Interviewer: We start with a nanobody against a DUF1798 domain-containing protein from Bacillota.

Target: MDLQDITKTLKHHLILLKNKYEMNEPPASMRDKSFFQQVKEETTPIYDLLEEWEALGLQTVKERKVNVHPHQITSTKENMELLLMHSYYVDVKRKRYMELYNSITYIFDQLIEELQ

Starting nanobody: QVQLVESGGGLVQPGGSLRLSCAASGFTDPNLMVIWVGWFRQAPGQGLEAVAAIFVLGGSTYYADSVKGRFTISRDNSKNTLYLQMNSLRAEDTAVYYCAAFVYIRGIRGGSEDYWGQGTLVTVSS

Folding the sequences together gives this model.
């Protein structure tokens, strides 16, 4: 899977995560151990994609194929890792959540556009 | 090899305090990203319940409603140790307390692991 395809896949996940954040109420109780298992099962593939995305993104930037700084790749991965947990645990205010969401979206859209 | 070892359990009267410790070892791999660390408990005849957790990446904390204001989770990174300060203990806090961690190992596909200690018994009784 090339960088554009992975970025599109991660953008799809980003949209689903935002929907999860907006539809979820904060857990009233964490008594259900299956919730922790669910979060583990759902987030692990996204962490795997983010590792691959960062590696290909940094290589693509090094090859000067996109107008993106390596710091922007690394920061976007870190922001997505934060947003993953915020989406399930709903532990930040919407303003902070959308700051992360918009910053990630900006870089994903730039990569998708430039790699056409 | 990653290990979690709990200590500090025991018998205490209602209203008393205990401090649980969880010594972590083997978390030295720089590719190991700790997602959360926390305390779970299991009372006799009951299911496993999350008590408190630290979401390490974001720094936020979780507390079960039944323990809010009475328990404090904390972490000492220099000692690789997680703590649970338990104040104003009640009979219903009687349980085996488990330390747990969820990690992702960078560079390994499907590299999520959860680690659990063997537990420490807390008994709150007159």
């Amino acid at each position: 899977m090339d960088l554009q395809d992975i970025t599109k896949t991660l953008k799809h996940h980003l949209i689903l995560l935002k929907n999860k954040y907006e539809m979820n109420e904060p857990p009233a109780s964490m008594r259900d151990k299956s919730f922790f298992q669910q979060v583990k099962e759902e987030t692990t593939p996204i962490y795997d994609l983010l590792e691959e995305w960062e590696a290909l993104g940094l290589q693509t930037v090094k090859e000067r194929k996109v107008n993106v700084h390596p710091h922007q790749i690394t920061s976007t991965k870190e922001n997505m890792e934060l947003l993953l947990m915020h989406s399930y645990y709903v532990d930040v205010k919407r303003k902070r959540y959308m700051e992360l969401y918009n910053s990630i979206t900006y870089i994903f859209d730039q990569l998708i556009e430039e790699l056409q | 090899q990653v290990q979690l070892v709990e200590s500090g359990g025991g018998l205490v009267q209602p209203g008393g305090s205990l401090r649980l410790s969880c010594a972590a070892s083997g978390f030295t791999d720089p590719n190991l990203m700790v997602i959360w660390v926390g305390w779970f408990r299991q009372a006799p005849g009951q299911g496993l319940e999350a008590v408190a957790a630290i979401f390490v990446l974001g720094g936020s904390t979780y507390y079960a409603d039944s323990v809010k204001g009475r328990f404090t989770i904390s972490r000492d990174n220099s000692k690789n140790t997680l703590y649970l300060q338990m104040n104003s203990l009640r009979a219903e806090d009687t349980a085996v307390y488990y330390c747990a961690a969820f990690v992702y190992i960078r560079g390994i596909r499907g590299g999520s692991e959860d680690y659990w200690g063997q537990g420490t018994l807390v008994t709150v009784s007159s």

How does it sit?

Designer: Across a mostly helical surface. Its framework and CDR1 cover target Phe36, CDR2 reaches target Leu82 and Tyr89, and CDR3 runs from target Lys40 to the acidic Asp48 and Glu51. Numbering is sequential along each chain. Every structure, and every verdict on whether binding rises, falls or holds, is computed rather than measured.

Interviewer: Take the nanobody mutant p.Phe102Asp/p.Gly110His/p.Glu113Tyr.

Designer: Phe102 rests on target Lys40, which Glu113 grazes, and Gly110's backbone hydrogen-bonds to target Asp48. The mutant is far inferior by the score, with no reliable placement. Trading a packed ring for a charge may contribute.

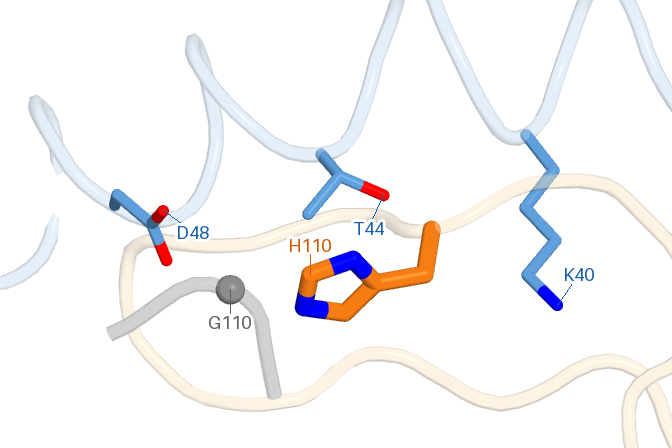
p.Gly110His overlaid on the earlier pose, with old in gray, new in orange, and target Lys40, Thr44 and Asp48 in blue. Each close-up shows one of several predicted models, with close polar atoms joined by dashes; the text goes by what most predictions agree on, which may be fewer bonds.

Interviewer: And p.Trp36Asp/p.Tyr62Arg/p.Ile108Val?

Designer: Trp36 covers target Phe36, Tyr62 packs against and hydrogen-bonds to target Met30, and Ile108 skims target Asp48. By the score, this is far inferior. Its position is uncertain, perhaps because charges replace aromatics facing nonpolar side chains.

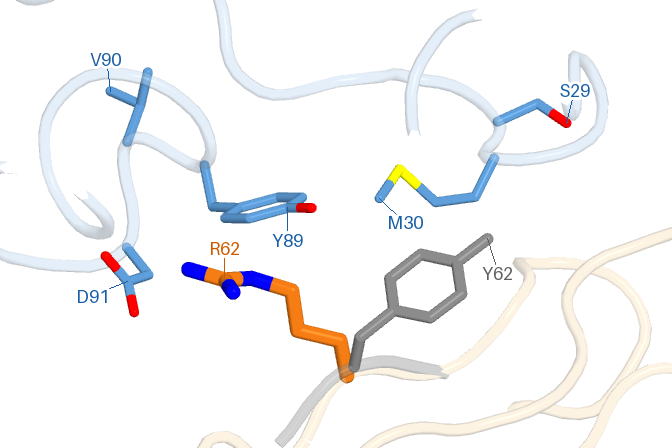
p.Tyr62Arg overlaid on the earlier pose, near target Met30 and Tyr89.

Interviewer: What about p.Phe55Tyr/p.Arg106Ala?

Designer: Phe55 meets target Tyr89, while Arg106 forms salt bridges with target Glu51 and Glu81. It scores as far inferior and cannot be placed confidently. Losing those bridges is a plausible cause, though the added hydroxyl could matter too.

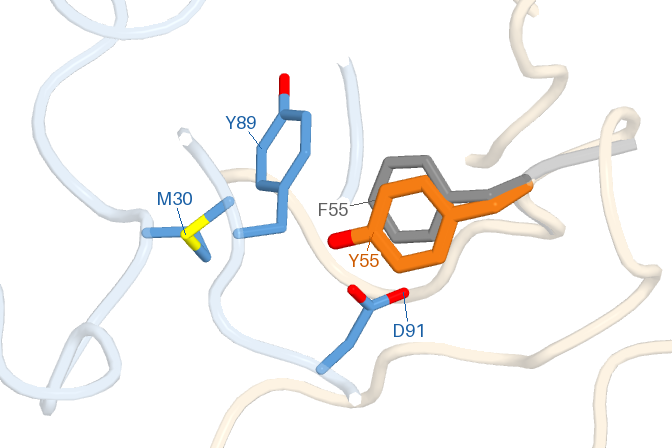
p.Phe55Tyr overlaid on the earlier pose, near target Met30, Tyr89 and Asp91.

Interviewer: How does p.Ser60Asp/p.Arg106Asp/p.Gly110Asn fare?

Designer: Ser60 hydrogen-bonds to target Asp91, and Arg106 and Gly110 also engage target acids. The result is far inferior by the score, without a dependable pose. The new aspartates probably face repulsion.

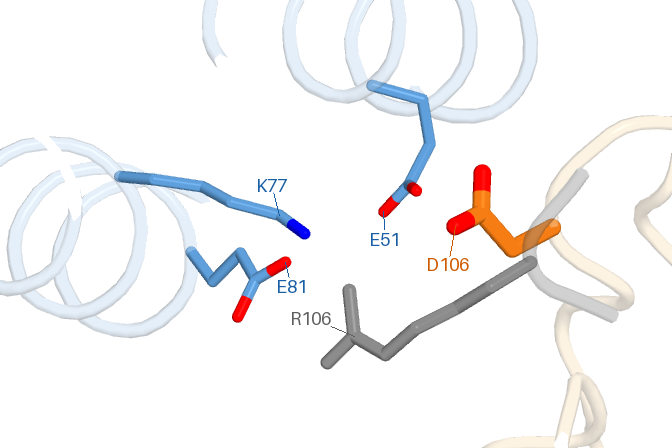
p.Arg106Asp overlaid on the earlier pose, near target Glu51, Lys77 and Glu81.

Interviewer: And p.Tyr62Met/p.Arg106Leu/p.Arg109His?

Designer: Tyr62 holds target Met30, Arg106 pairs with the glutamates, and Arg109 brushes target Asp48. The score rates it far inferior. No convincing pose emerges, possibly because leucine cannot replace arginine's salt bridges.

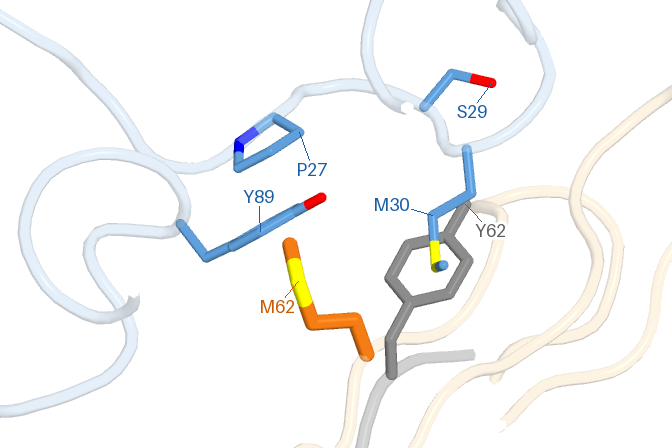
p.Tyr62Met beside target Met30 and Tyr89.

Interviewer: What happens with p.Met33Lys/p.Ser60Ile/p.Phe102Trp?

Designer: Met33 lies against target Tyr47 and Glu81, Ser60 against Asp91, and Phe102 against Lys40. This mutant is superior by the score and becomes the baseline. Lys33 takes over Arg106's salt bridge to target Glu81, despite target Lys77 nearby, and Ile60 meets target His86. Trp102 spans target Lys40, Tyr47 and Met85, suggesting that a larger ring fills this space better, although the edits cannot be credited separately.

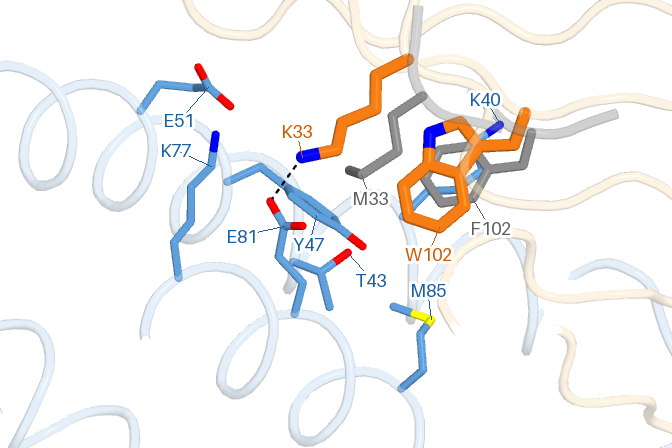
p.Met33Lys/p.Phe102Trp with target Lys40, Tyr47, Glu81 and Met85.

Interviewer: From there, p.Trp36Arg/p.Leu57Pro/p.Trp102Gly?

Designer: Trp36 covers target Phe36, Leu57 touches target Glu78, Glu81 and Leu82, and Trp102 makes that broad contact. It is far inferior by the score, and its placement is unresolved. Removing both rings likely hollows out the interface, while proline may distort CDR2.

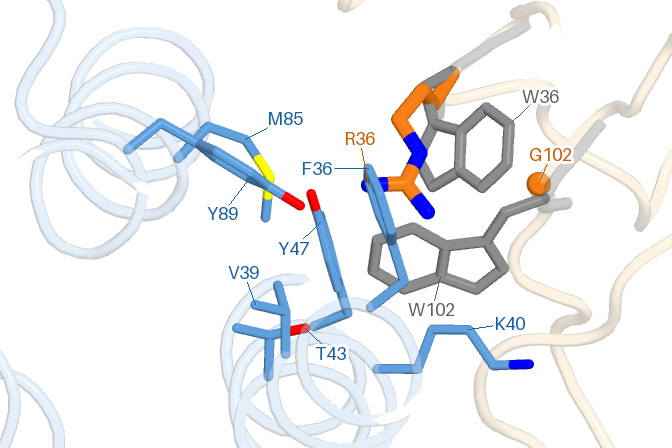
p.Trp36Arg/p.Trp102Gly overlaid on the earlier pose, near target Phe36, Lys40, Tyr47 and Met85.

Interviewer: What of p.Leu57Arg/p.Gly110Lys?

Designer: Leu57 sits between target Leu82 and those glutamates, and Gly110 bonds to target Asp48. By the score, the mutant is inferior. Arg57 forms salt bridges with target Glu78 and Glu81 but leaves Leu82, while Lys110 touches Asp48 without the backbone bond. Charge pairing apparently fails to repay those losses.

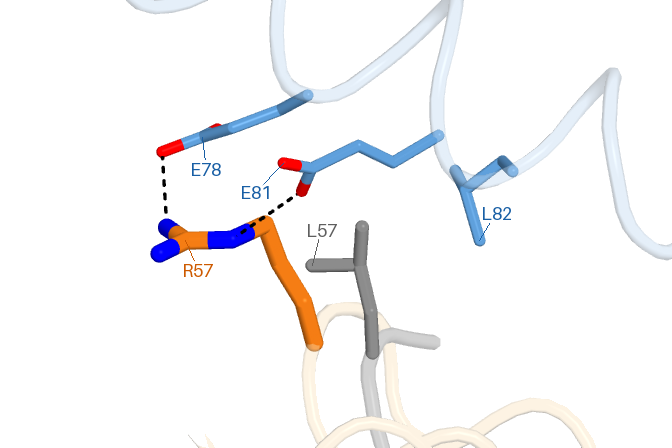
p.Leu57Arg with target Glu78, Glu81 and Leu82.

Interviewer: And p.Tyr104Lys/p.Gly111Arg?

Designer: Tyr104 lies across target Tyr47, Asp48 and Glu51, hydrogen-bonding to Asp48, while Gly111 hardly reaches target Thr44. This scores as inferior. Lys104 offers just a salt bridge to Asp48, and Arg111 finds no lasting partner. The ring's broad coverage may be worth more than an ion pair.

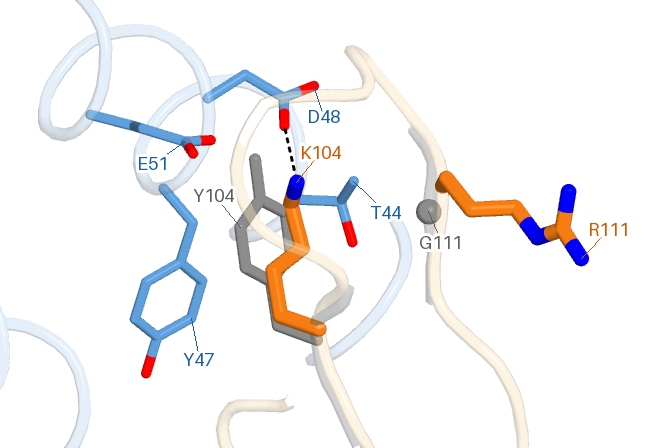
p.Tyr104Lys/p.Gly111Arg with target Thr44, Tyr47, Asp48 and Glu51.

Interviewer: How about p.Leu32Val/p.Phe55Arg?

Designer: Leu32 has no stable target contact, and Phe55 rests on target Met85 and Tyr89. The score rates it superior, so both edits enter the baseline. Val32 stays uninvolved. Arg55 keeps target Met85, hydrogen-bonds to His86 and forms a salt bridge with Asp91, which plausibly helps, though its effect is not isolated.

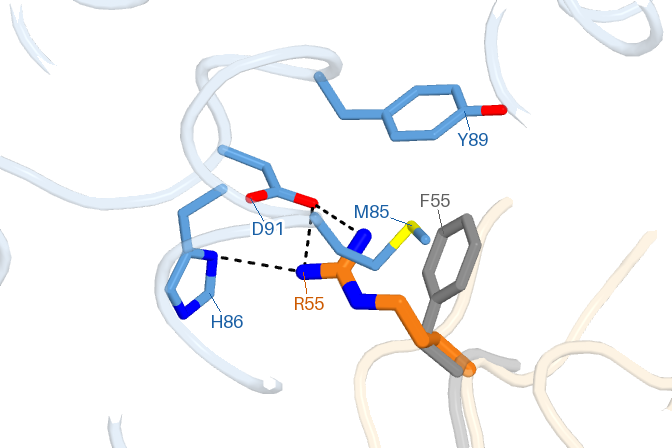
p.Phe55Arg with target Met85, His86, Tyr89 and Asp91.

Interviewer: And p.Arg55Phe/p.Tyr62Ile/p.Asp114Asn?

Designer: Arg55 has those contacts, Tyr62 bonds to target Met30's backbone, and Asp114 engages target Gln37 and Lys40. Superior by the score, this becomes the baseline. Phe55 regains target Tyr89, Ile62 packs against target Met30 and Tyr89, and Asn114 hydrogen-bonds to Lys40. Since the opposite swap at 55 also accompanied a gain, its best side chain may depend on its neighbours.

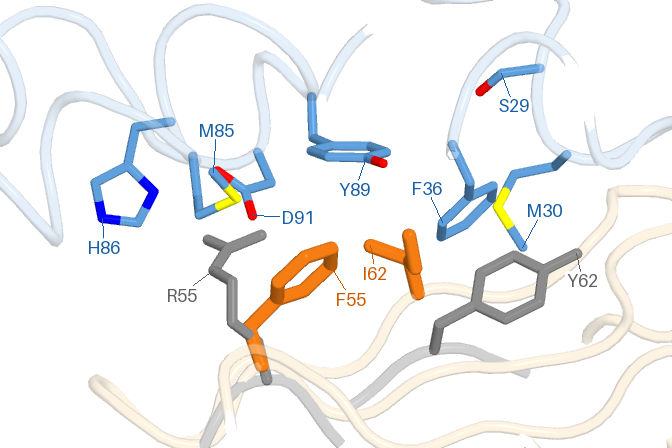
p.Arg55Phe/p.Tyr62Ile with target Met30, Met85 and Tyr89.

Interviewer: What does p.Ile60Trp/p.Ile62Gln/p.Ser112Asp do?

Designer: Ile60 now touches target Asp91, Ile62 spans Met30 and Tyr89, and Ser112 meets target Lys40 and hydrogen-bonds to Thr44. It comes out far inferior by the score. Trp60 shifts to target Met85 and His86, Gln62 loses Tyr89, and Asp112 adds a salt bridge to Lys40. Trp102 also leaves target Tyr47, so disrupted packing may outweigh the new bridge.

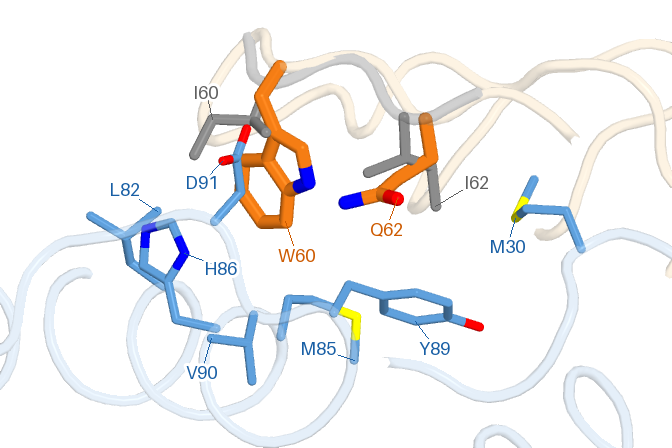
p.Ile60Trp/p.Ile62Gln with target Met30, Met85, His86 and Tyr89.

Interviewer: And p.Ile35Leu/p.Leu57Thr/p.Arg106Trp?

Designer: Ile35 contacts target Tyr47, Leu57 the patch around Leu82, and Arg106 pairs with Glu51. The mutant scores as far inferior, with no trustworthy pose. Reduced packing and a lost salt bridge are possible causes.

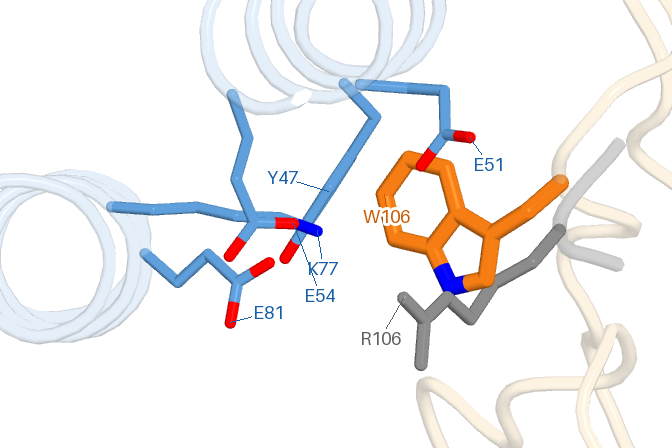
p.Arg106Trp with target Tyr47, Glu51, Lys77 and Glu81.

Interviewer: What about p.Trp36Ile/p.Leu57Arg/p.Arg106His?

Designer: Their target partners include Phe36, Leu82 and Glu51, respectively. By the score it is far inferior. All those partners remain, and Arg57 adds a salt bridge to target Glu78. However, His106 has a hydrogen bond in place of the Glu51 bridge, and Trp102 slips off target Tyr47, which together might explain the drop.

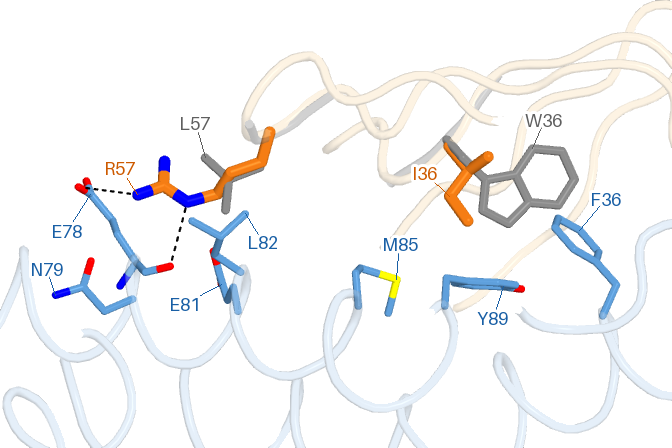
p.Trp36Ile/p.Leu57Arg with target Phe36, Glu78 and Leu82.

Interviewer: And p.Phe55Pro/p.Arg109Ser/p.Asn114Asp?

Designer: Phe55 covers target Met85 and Tyr89, Arg109 skims Asp48, and Asn114 bonds to Lys40. The score marks it far inferior. Ser109 hydrogen-bonds to Asp48 and Asp114 pairs with Lys40, but Pro55 only grazes target Asp91. The lost aromatic packing probably dominates.

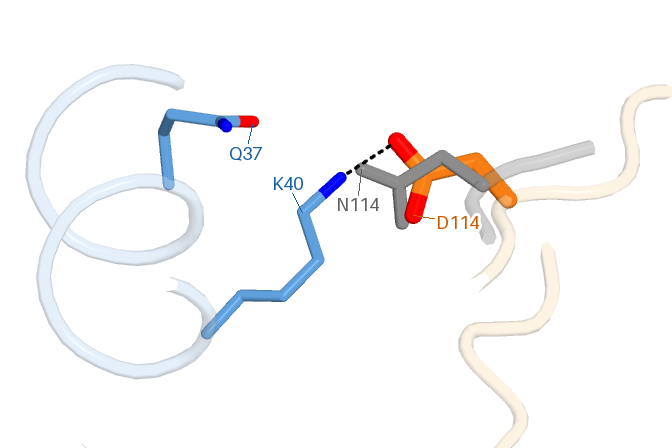
p.Asn114Asp with target Gln37 and Lys40.

Interviewer: How does p.Leu57His/p.Arg106Lys/p.Arg109His compare?

Designer: Leu57 lies on target Glu78, Glu81 and Leu82, Arg106 bridges to Glu51, and Arg109 brushes Asp48. It is far inferior by the score. His57 keeps Leu82 and bonds to Glu78's backbone, Lys106 touches Glu51 without bridging, and His109 has no steady partner. Gly110 also loses its bond to target Asp48. Positive charge alone seems insufficient to reproduce arginine's contact at 106.

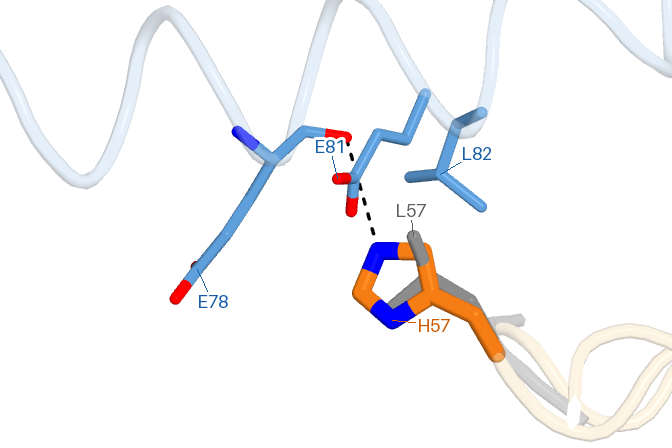
p.Leu57His with target Glu78, Glu81 and Leu82.

Interviewer: And p.Ile62Leu/p.Ser112Gln/p.Asn114Glu?

Designer: Ile62 touches target Met30 and Tyr89, while Ser112 and Asn114 hydrogen-bond to target Thr44 and Lys40, respectively. This scores as far inferior. Leu62 keeps its partners, but Gln112 loses the Thr44 bond and Glu114 turns to target Lys33. Trp102 leaves target Tyr47, suggesting that the longer side chains unseat CDR3.

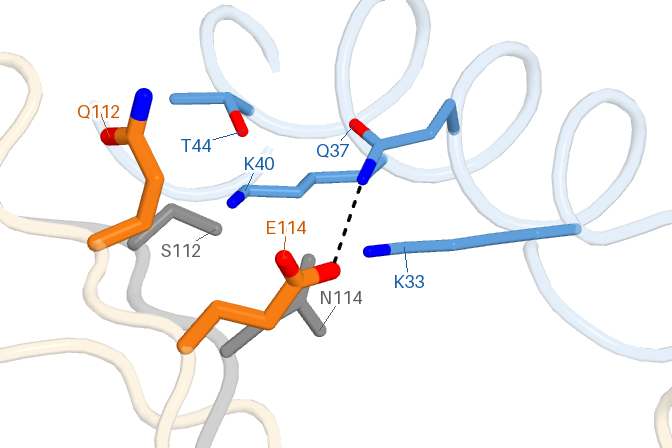
p.Ser112Gln/p.Asn114Glu with target Lys33, Lys40 and Thr44.

Interviewer: What of p.Leu57Lys/p.Trp102Phe/p.Asn114Asp?

Designer: Leu57 covers the target's Leu82 patch, Trp102 spans target Lys40, Tyr47 and Met85, and Asn114 bonds to Lys40. By the score, it is far inferior. Lys57 and Asp114 form salt bridges with target Glu81 and Lys40, respectively, but Lys57 misses Leu82 and Phe102 reaches only Lys40. Ion pairs again seem a poor exchange for packing.

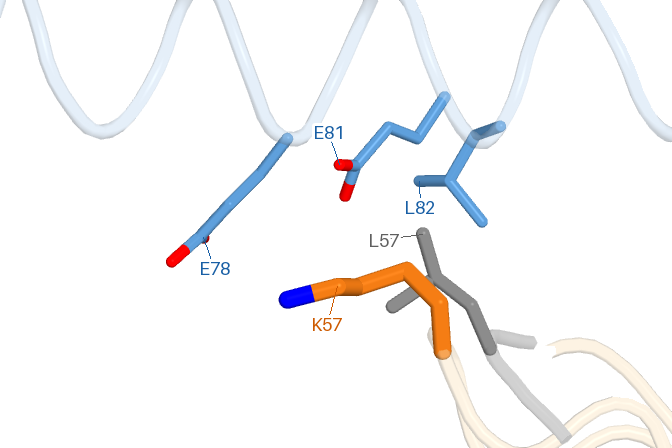
p.Leu57Lys with target Glu78, Glu81 and Leu82.

Interviewer: Which design is best overall?

Designer: The baseline carrying p.Leu32Val/p.Met33Lys/p.Ser60Ile/p.Tyr62Ile/p.Phe102Trp/p.Asp114Asn. It is far superior to the start by the score, with a confidently predicted interface.

Its sequence: QVQLVESGGGLVQPGGSLRLSCAASGFTDPNVKVIWVGWFRQAPGQGLEAVAAIFVLGGITIYADSVKGRFTISRDNSKNTLYLQMNSLRAEDTAVYYCAAWVYIRGIRGGSENYWGQGTLVTVSS

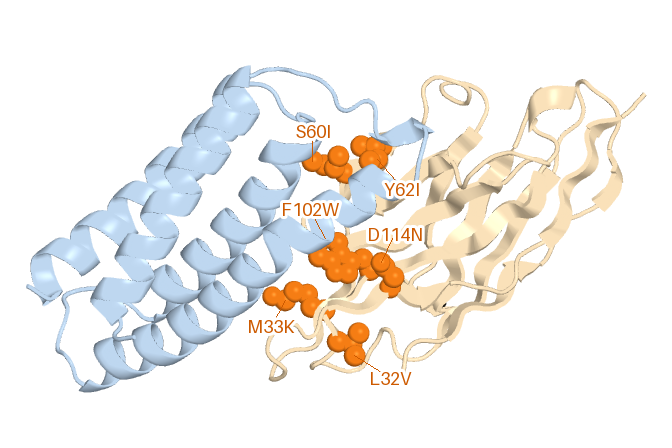
The final complex, with the target pale blue, the nanobody pale orange, and side chains that differ from the start as orange spheres.

Interviewer: So what does this target want from a binder?

Designer: The predictions favor broad nonpolar packing: nanobody Trp102 across target Lys40, Tyr47 and Met85, Tyr104 over target Tyr47 and Asp48, Trp36 on target Phe36, Leu57 on target Leu82, and Phe55 with Ile62 around target Tyr89, though arginine is also accommodated at 55. Around that core, they favor Lys33 and Arg106 facing the target's Glu51 and Glu81 patch, glycine at 110 with its backbone bond to target Asp48, and compact polar Ser112 and Asn114 at target Thr44 and Lys40.

They disfavor stripping out the core rings, putting proline in CDR2, setting acids against acids, and giving up leucine at 57 for salt bridges. Because every mutant combines edits, each preference for an individual position remains an inference.